A minibinder against methionine--tRNA ligase

The binder covered a patch of strands and loops on methionine--tRNA ligase from Nitrososphaeria, where nonpolar side chains lay among lysines, an arginine and exposed backbone.

Target sequence: MSKEVPFEEFSRLDIRIGKIVDAQQIAGSKKLIKLTIDIGGVMKTSVAGIGDNYKPDQLSSKLVAIVTNLKPRKVFGIESEVMILAALDGPNVSILQPDKQVSAGSKVT

Starting binder, 65 residues: NSERLRELRRIAEEMVSFAGFTYPLTYEEMIEMLEEAAETFGLSAEELDYLLYFFYQFYNKKFLQ

This is the structural model for those sequences.
């Protein structure tokens, strides 16, 4: 049972739409994919555990919702700067995309 | 040696720190990822044991205490 969150806490997240411009499998892990994401002219790296559901060549050019203002973390020496958002349905992982075309960098509320 | 052990500890610490940053990595999935990395990078069985031991120590400290 999740705890209620005041809107002010939610509003501190900077959530945007990014465009995946490159995706590569990380050496030593079939599950982790390194994503290079365009956020309206700024490139950021995301490391995401979506390799069981996506191959790198399926991801290029896709739009995805991202959280941009989490503290960066490293894994296997690779810095992950932003976090992509995905729906989880048992073994199924589906990245979140805008329903209609929007520009990279568009804010999500 | 000691340099190697520090490297294994760093890898384990990074994995635990990353777990809170990414969605649906369970404890078991992180173990599998460390084992995959060990195979790919040619870690000995002893080195893998140290890696998993460090991972368990950091995981317990961050999530189970």
């Amino acid at each position: 049972m999740s705890k209620e969150v005041p809107f002010e806490e939610f509003s501190r997240l900077d959530i945007r739409i990014g465009k995946i411009v490159d995706a590569q499998q990380i050496a030593g892990s079939k599950k982790l994919i390194k994503l290079t994401i365009d956020i309206g002219g700024v490139m950021k790296t995301s490391v995401a555990g979506i390799g069981d559901n996506y191959k790198p060549d399926q991801l290029s050019s896709k739009l995805v919702a991202i959280v941009t203002n989490l503290k960066p973390r490293k894994v296997f020496g690779i810095e992950s700067e932003v976090m992509i958002l995905a729906a989880l349905d048992g073994p199924n992982v589906s990245i979140l995309q805008p329903d209609k075309q929007v520009s990279a960098g568009s804010k999500v509320t | 040696n000691s340099e190697r052990l520090r490297e294994l500890r760093r890898i384990a610490e990074e994995m635990v720190s990353f777990a809170g940053f990414t969605y649906p990595l369970t404890y078991e999935e992180m173990i599998e990822m460390l084992e995959e990395a060990a195979e790919t990078f040619g870690l000995s069985a002893e080195e893998l044991d140290y890696l998993l031991y460090f991972f368990y120590q950091f995981y317990n400290k961050k999530f189970l205490q």

All structures and effects on binding described here were computed, and none was tested by experiment. Each variant was made from the running best, initially the starting design, and compared with it. Replacements are always in the binder.

The first variant put asparagine in place of Phe18 and tyrosine in place of Phe41, and there was reason to expect weaker binding. Phe18, on the first helix, had packed on the target's Leu32, Val47 and Val75, while Phe41, on the second, met its Ala27. The variant had no reliable pose, but a small amide seems a poor partner for such a greasy cluster.

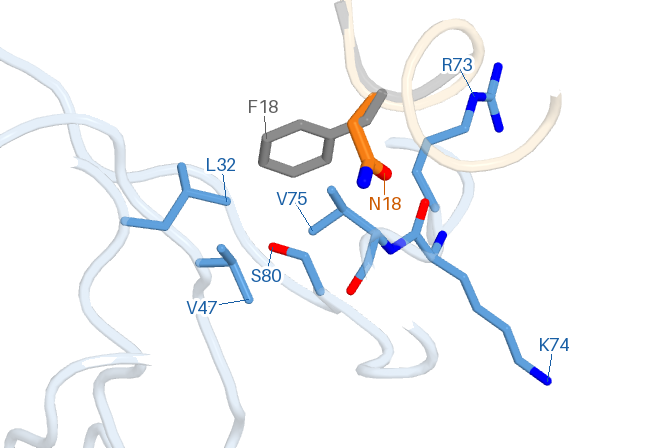
Asparagine in place of Phe18, overlaid on the earlier pose near target Leu32, Val47 and Val75, with the old side chain gray, the new one orange and target residues blue. These views use one predicted model apiece and draw its polar contacts as dashes; some don't hold up in repeat predictions, and the text doesn't count them.

If I had to sum up tyrosine in place of both Met33 and Phe41 in a word, the prediction would be worse. Met33, on the second helix, had lain against the target's Lys31 and Leu32. A rigid ring may not fit where a flexible chain did, though the new contacts were uncertain.

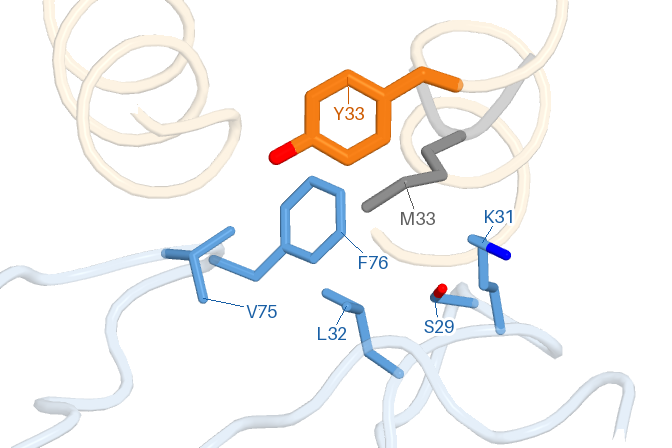
Tyrosine in place of Met33, overlaid on the earlier pose near target Lys31, Leu32 and Phe76.

With phenylalanine in place of Tyr23 and leucine in place of Ala37, the predicted effect on binding was a large reduction. Tyr23, in the loop between the helices, had packed on the target's Met83 and Leu88. Ala37, on the second helix, had touched the target's Phe76 and formed a backbone hydrogen bond with its Gly28. Leucine might crowd so close an approach, but no dependable pose showed this.

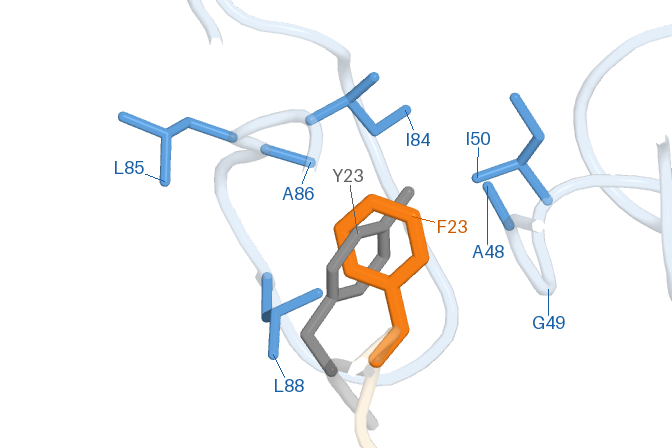
Phenylalanine in place of Tyr23, with target Ala48, Gly49, Ile50 and Leu88.

Lysine in place of Glu14 and glutamine in place of Ser17, both on the first helix, were expected to weaken binding. Glu14 had rested on the target's Lys74 and hydrogen-bonded to its Gly77 backbone, and Ser17 had hydrogen-bonded to its Arg73. The variant could not be placed with confidence. A carboxylate can accept a hydrogen bond from a backbone NH, which lysine cannot do.

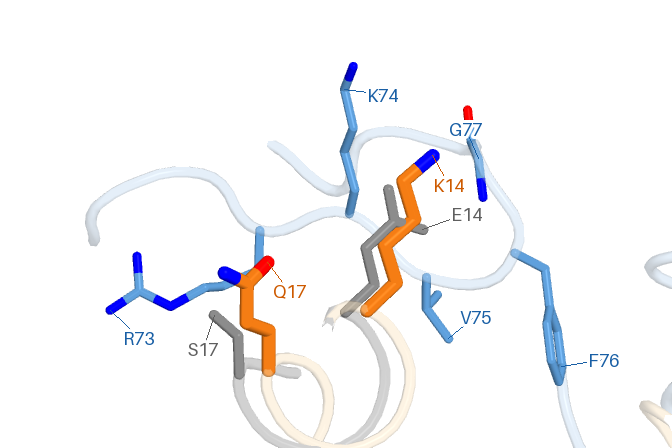
Lysine in place of Glu14 and glutamine in place of Ser17, overlaid on the earlier pose near target Arg73, Lys74 and Gly77.

For asparagine in place of Thr40 and valine in place of Phe41, the forecast in brief was much worse. The original pair had covered the target's Gly28 and Ala27. Such small residues offer little to grip, so a more polar or shorter partner may have covered them poorly. The new pose was too uncertain to tell.

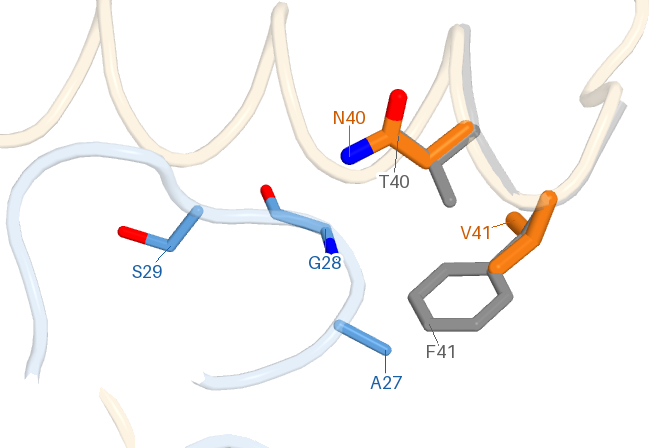
Asparagine in place of Thr40 and valine in place of Phe41, overlaid on the earlier pose near target Ala27, Gly28 and Ser29.

Judged against the running best, valine in place of Phe21 and lysine in place of Tyr23 brought a large drop in predicted binding. Phe21, late in the first helix, had spread across the target's Leu70, Arg73, Ser80, Val82 and Met83, with Tyr23 also on Met83. No trustworthy pose emerged, and removing both rings presumably left this patch poorly covered.

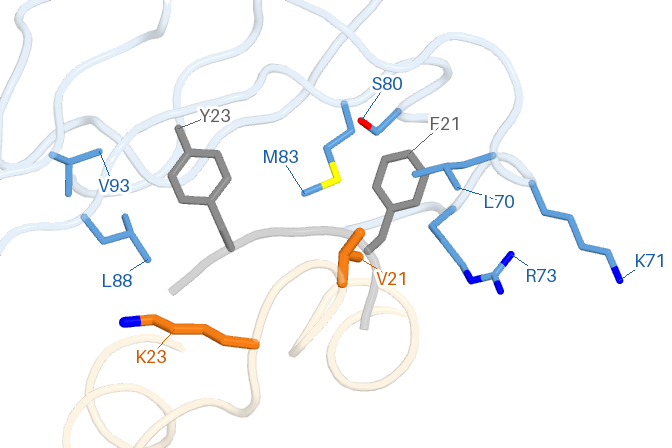
Valine in place of Phe21 and lysine in place of Tyr23, overlaid on the earlier pose near target Leu70, Arg73, Met83 and Leu88.

There was reason to expect that tyrosine in place of Phe21 and leucine in place of Glu36 made binding weaker. Glu36, on the second helix, had hydrogen-bonded to the backbone of the target's Lys30, something a leucine side chain cannot do. Tyrosine also brought a hydroxyl to a largely nonpolar patch. With the pose unresolved, either could have been responsible.

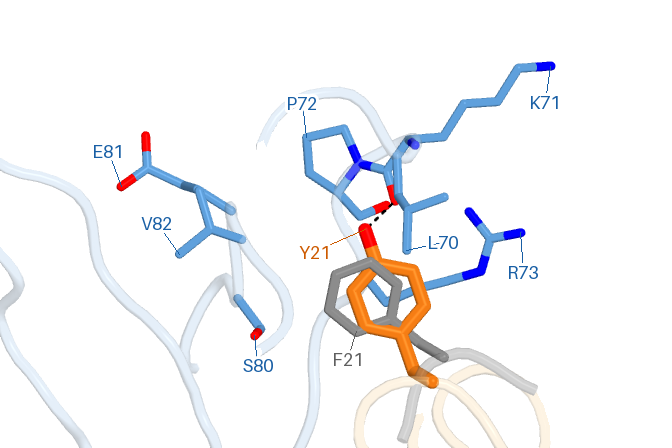
Tyrosine in place of Phe21, with target Leu70, Arg73, Ser80 and Val82.

Summed up briefly, the prediction for leucine in place of Met15 and isoleucine in place of Met33 was far better, and this variant became the running best. Met15, on the first helix, had packed on the target's Phe76, whereas Leu15 only grazed its Val75. Ile33 kept the contacts with the target's Lys31 and Leu32 and added Phe76, which the binder's Phe41 now reached too. The binder's Thr40 gained the target's Ala27, while Phe21 left its Met83 and Ala37 lost the bond to its Gly28. The second helix may have settled more snugly around the target's Phe76, although the credit belonged to both replacements together.

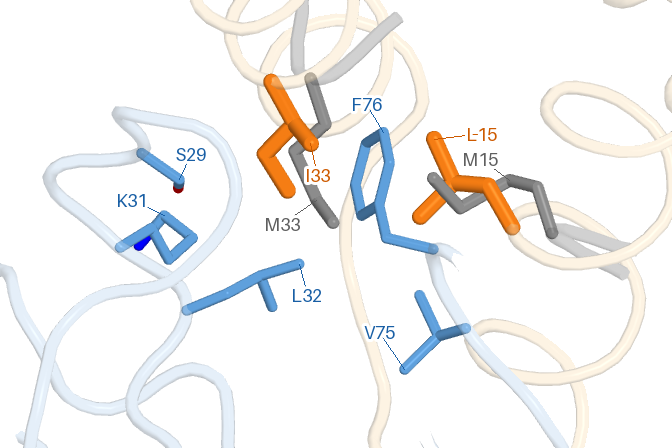
Leucine in place of Met15 and isoleucine in place of Met33, with target Lys31, Leu32, Val75 and Phe76.

On this new background, the computed effect of alanine in place of Phe18 and arginine in place of Phe41 was a large reduction in binding. Phe18 had been packing on the target's Val47 and Val75, and Phe41 on its Ala27 and Phe76. No convincing pose remained. Alanine would plausibly leave a hollow, and arginine would put charge against nonpolar groups.

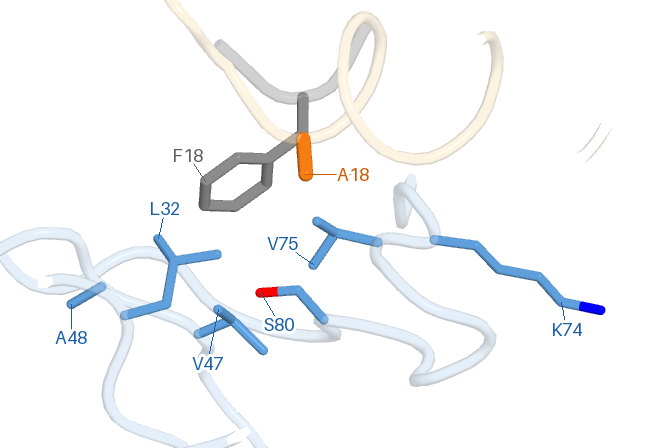
Alanine in place of Phe18, overlaid on the earlier pose near target Leu32, Val47 and Val75.

Alanine in place of Glu14 and valine in place of Ile33 were expected to make binding much weaker. In the running best, Glu14 hydrogen-bonded to the backbone of the target's Phe76 and Gly77, which alanine's methyl group could not do. Valine offered less bulk to the target's Lys31, Leu32 and Phe76, though the actual contacts stayed uncertain.

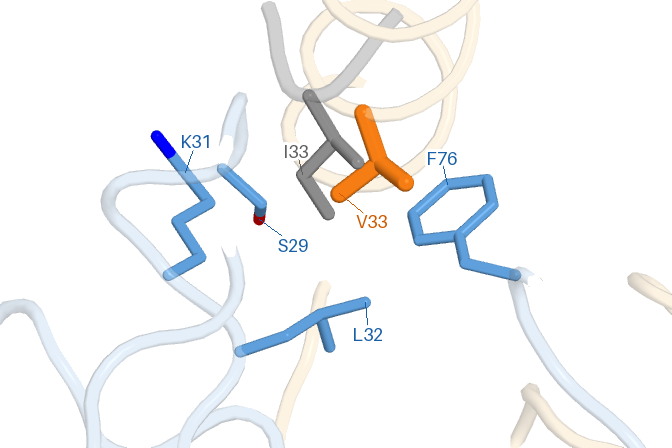
Valine in place of Ile33, with target Lys31, Leu32 and Phe76.

My short summary of lysine in place of Glu14 and phenylalanine in place of Leu34 would be far worse, as modelled. Leu34, on the second helix, had only brushed the target's Phe76. The variant lacked a reliable pose, but lysine again removed a hydrogen-bond acceptor and set positive charge near the target's Lys74.

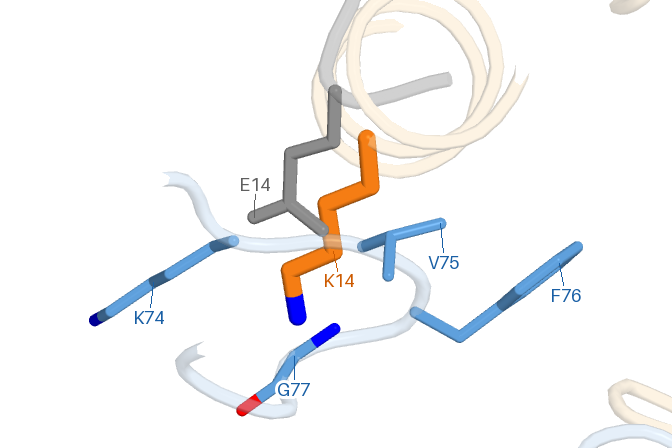
Lysine in place of Glu14, overlaid on the earlier pose near target Lys74, Phe76 and Gly77.

The effect of aspartate in place of Tyr23 and tyrosine in place of Ile33 was a steep fall in predicted binding. Tyr23 by now lay on the target's Gly49 and Ile50, an unpromising site for a short, charged group. Tyrosine may again have been too bulky beside the target's Lys31 and Leu32. The pose was too doubtful to check either idea.

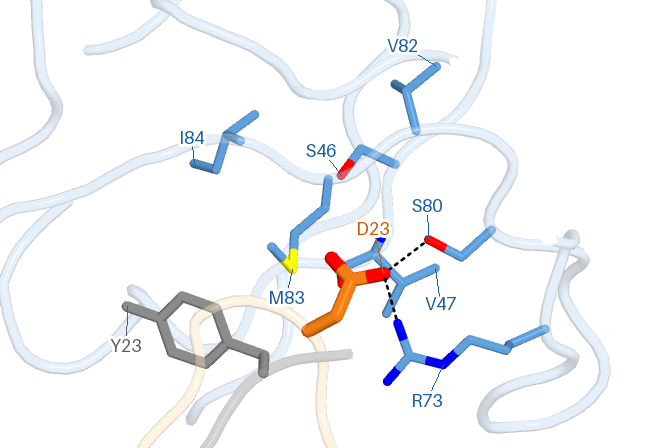
Aspartate in place of Tyr23, with target Val47, Arg73, Val82 and Met83.

With leucine in place of Glu14 and tyrosine in place of Glu36, there was reason to expect much weaker binding. Both glutamates had hydrogen-bonded to target backbone, Glu14 at Phe76 and Gly77, and Glu36 at Lys30 while resting on Ser29. No clear pose was found, and added nonpolar surface was probably a poor exchange for those bonds.

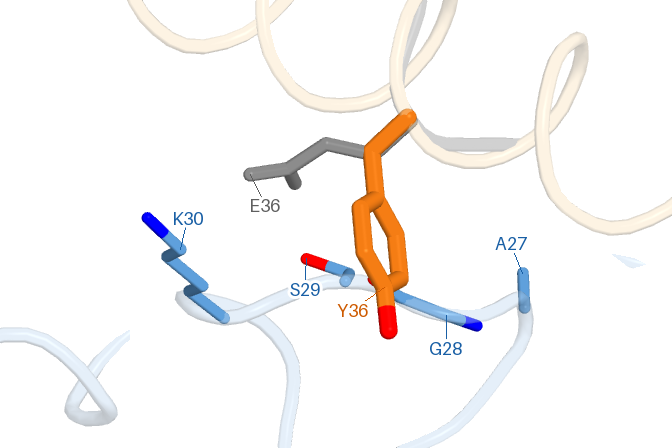
Tyrosine in place of Glu36, overlaid on the earlier pose near target Gly28, Ser29 and Lys30.

Tryptophan in place of Glu14 and valine in place of Ala37 could be summed up as far worse in the prediction. Tryptophan could not mimic the carboxylate's backbone bonds. Valine, which is less comfortable in a helix than alanine, added bulk where Ala37 met the target's Phe76. Neither could be singled out, and the pose was unreliable.

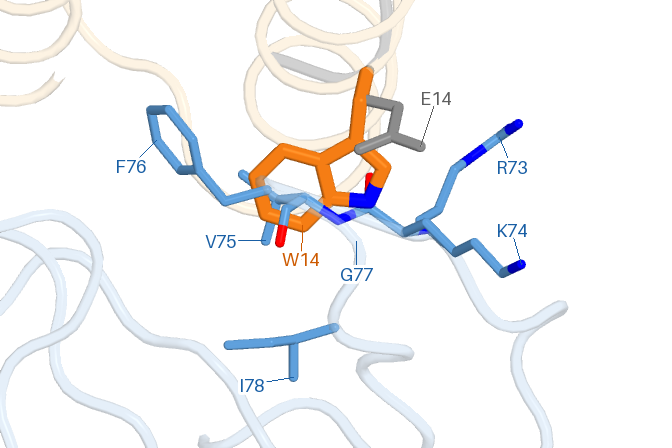
Tryptophan in place of Glu14, overlaid on the earlier pose near target Lys74, Phe76 and Gly77.

Against the running best, tryptophan in place of Leu25 and valine in place of Leu34 reduced predicted binding. In the binder's loop, Leu25 had touched the target's Lys31, whereas Trp25 lay on its Leu32 and Gly49. Val34 made no lasting contact. The binder's Tyr23 gained the target's Ala48 and Ala37 formed a backbone bond with its Ala27, but Ile33 lost its Leu32. The large ring may have displaced useful packing.

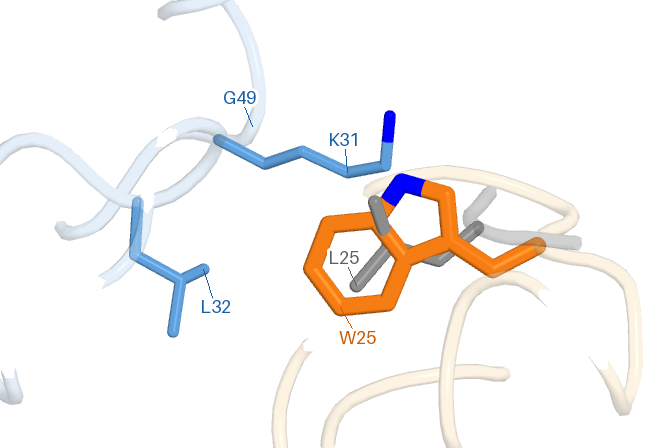
Tryptophan in place of Leu25, with target Lys31, Leu32 and Gly49.

Methionine in place of Glu29 and valine in place of Ile33 were expected to weaken binding. Glu29, on the second helix, had formed a salt bridge with the target's Lys31, despite sitting near its like-charged Asp52. Met29 kept only the packing on that lysine; the binder's Glu32 took over the bridge, and Leu25 lost touch with it. Val33 kept all of isoleucine's partners, so the contacts did not clearly explain the decline.

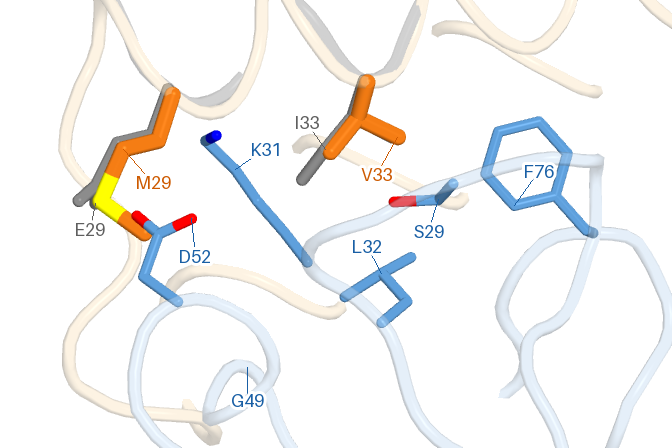
Methionine in place of Glu29 and valine in place of Ile33, with target Lys31, Leu32, Asp52 and Phe76.

In a word, the prediction for glutamine in place of Phe21 and methionine in place of Thr22 was better, and this variant became the running best. In the previous best, Phe21 had only skimmed the target's Arg73, and its neighbour Thr22 had hardly reached Arg73, Ser80 and Met83. Gln21 now packed on that arginine, while Met22 lay across the target's Leu70, Arg73, Ser80, Val82 and Met83, the patch Phe21 had covered at the start. The binder's Phe18 gained the target's Ser80 and Tyr23 its Ala48, while Leu25 left its Lys31 and Glu29 was no longer near its Asp52. Methionine's long, flexible chain plausibly refilled the patch, although neither replacement was tried alone.

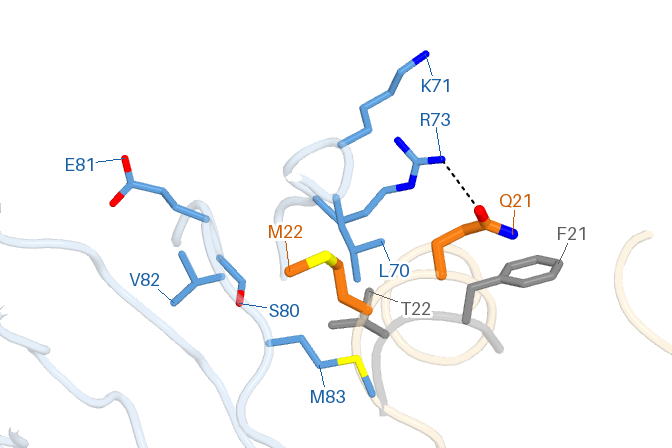
Glutamine in place of Phe21 and methionine in place of Thr22, with target Leu70, Arg73, Ser80, Val82 and Met83.

That variant was the best overall, carrying Leu15, Gln21, Met22 and Ile33. It had a confidently modelled interface and was predicted to bind far better than the starting design.

Final binder: NSERLRELRRIAEELVSFAGQMYPLTYEEMIEILEEAAETFGLSAEELDYLLYFFYQFYNKKFLQ

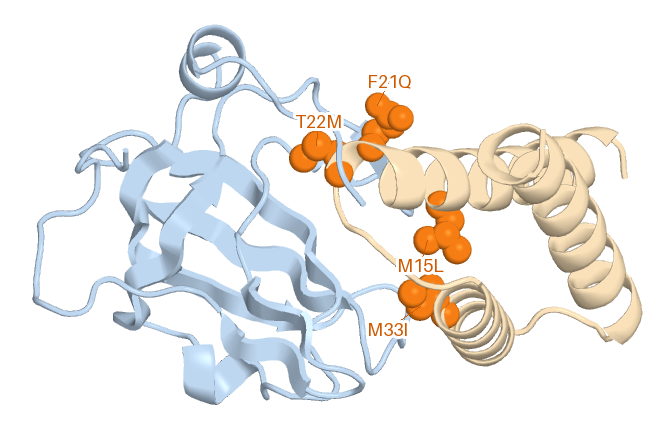
The whole final complex, with the target pale blue, the binder pale orange and side chains that differ from the start as orange spheres.

Since replacements always came in pairs, lessons about single positions remain inferences. The predictions favored nonpolar cover around the target's Phe76 from the binder's Ile11, Ile33, a small Ala37 and an aromatic Phe41. They also favored Phe18 on the target's Val47 and Val75, Tyr23 over its Ala48 and Gly49, and Thr40 over its Ala27 and Gly28. Its Leu70, Val82 and Met83 seemed to want a sizeable nonpolar side chain, supplied by Met22, with Gln21 alongside on the target's Arg73.

Among polar contacts, the predictions favored keeping the binder's Glu14 and Glu36 against target backbone, Ser17 at the target's Arg73 and Glu29 at its Lys31. They counted against variants that replaced those glutamates, shrank Phe18, enlarged Ala37, charged position 23 or 41, or put tyrosine or valine at position 33.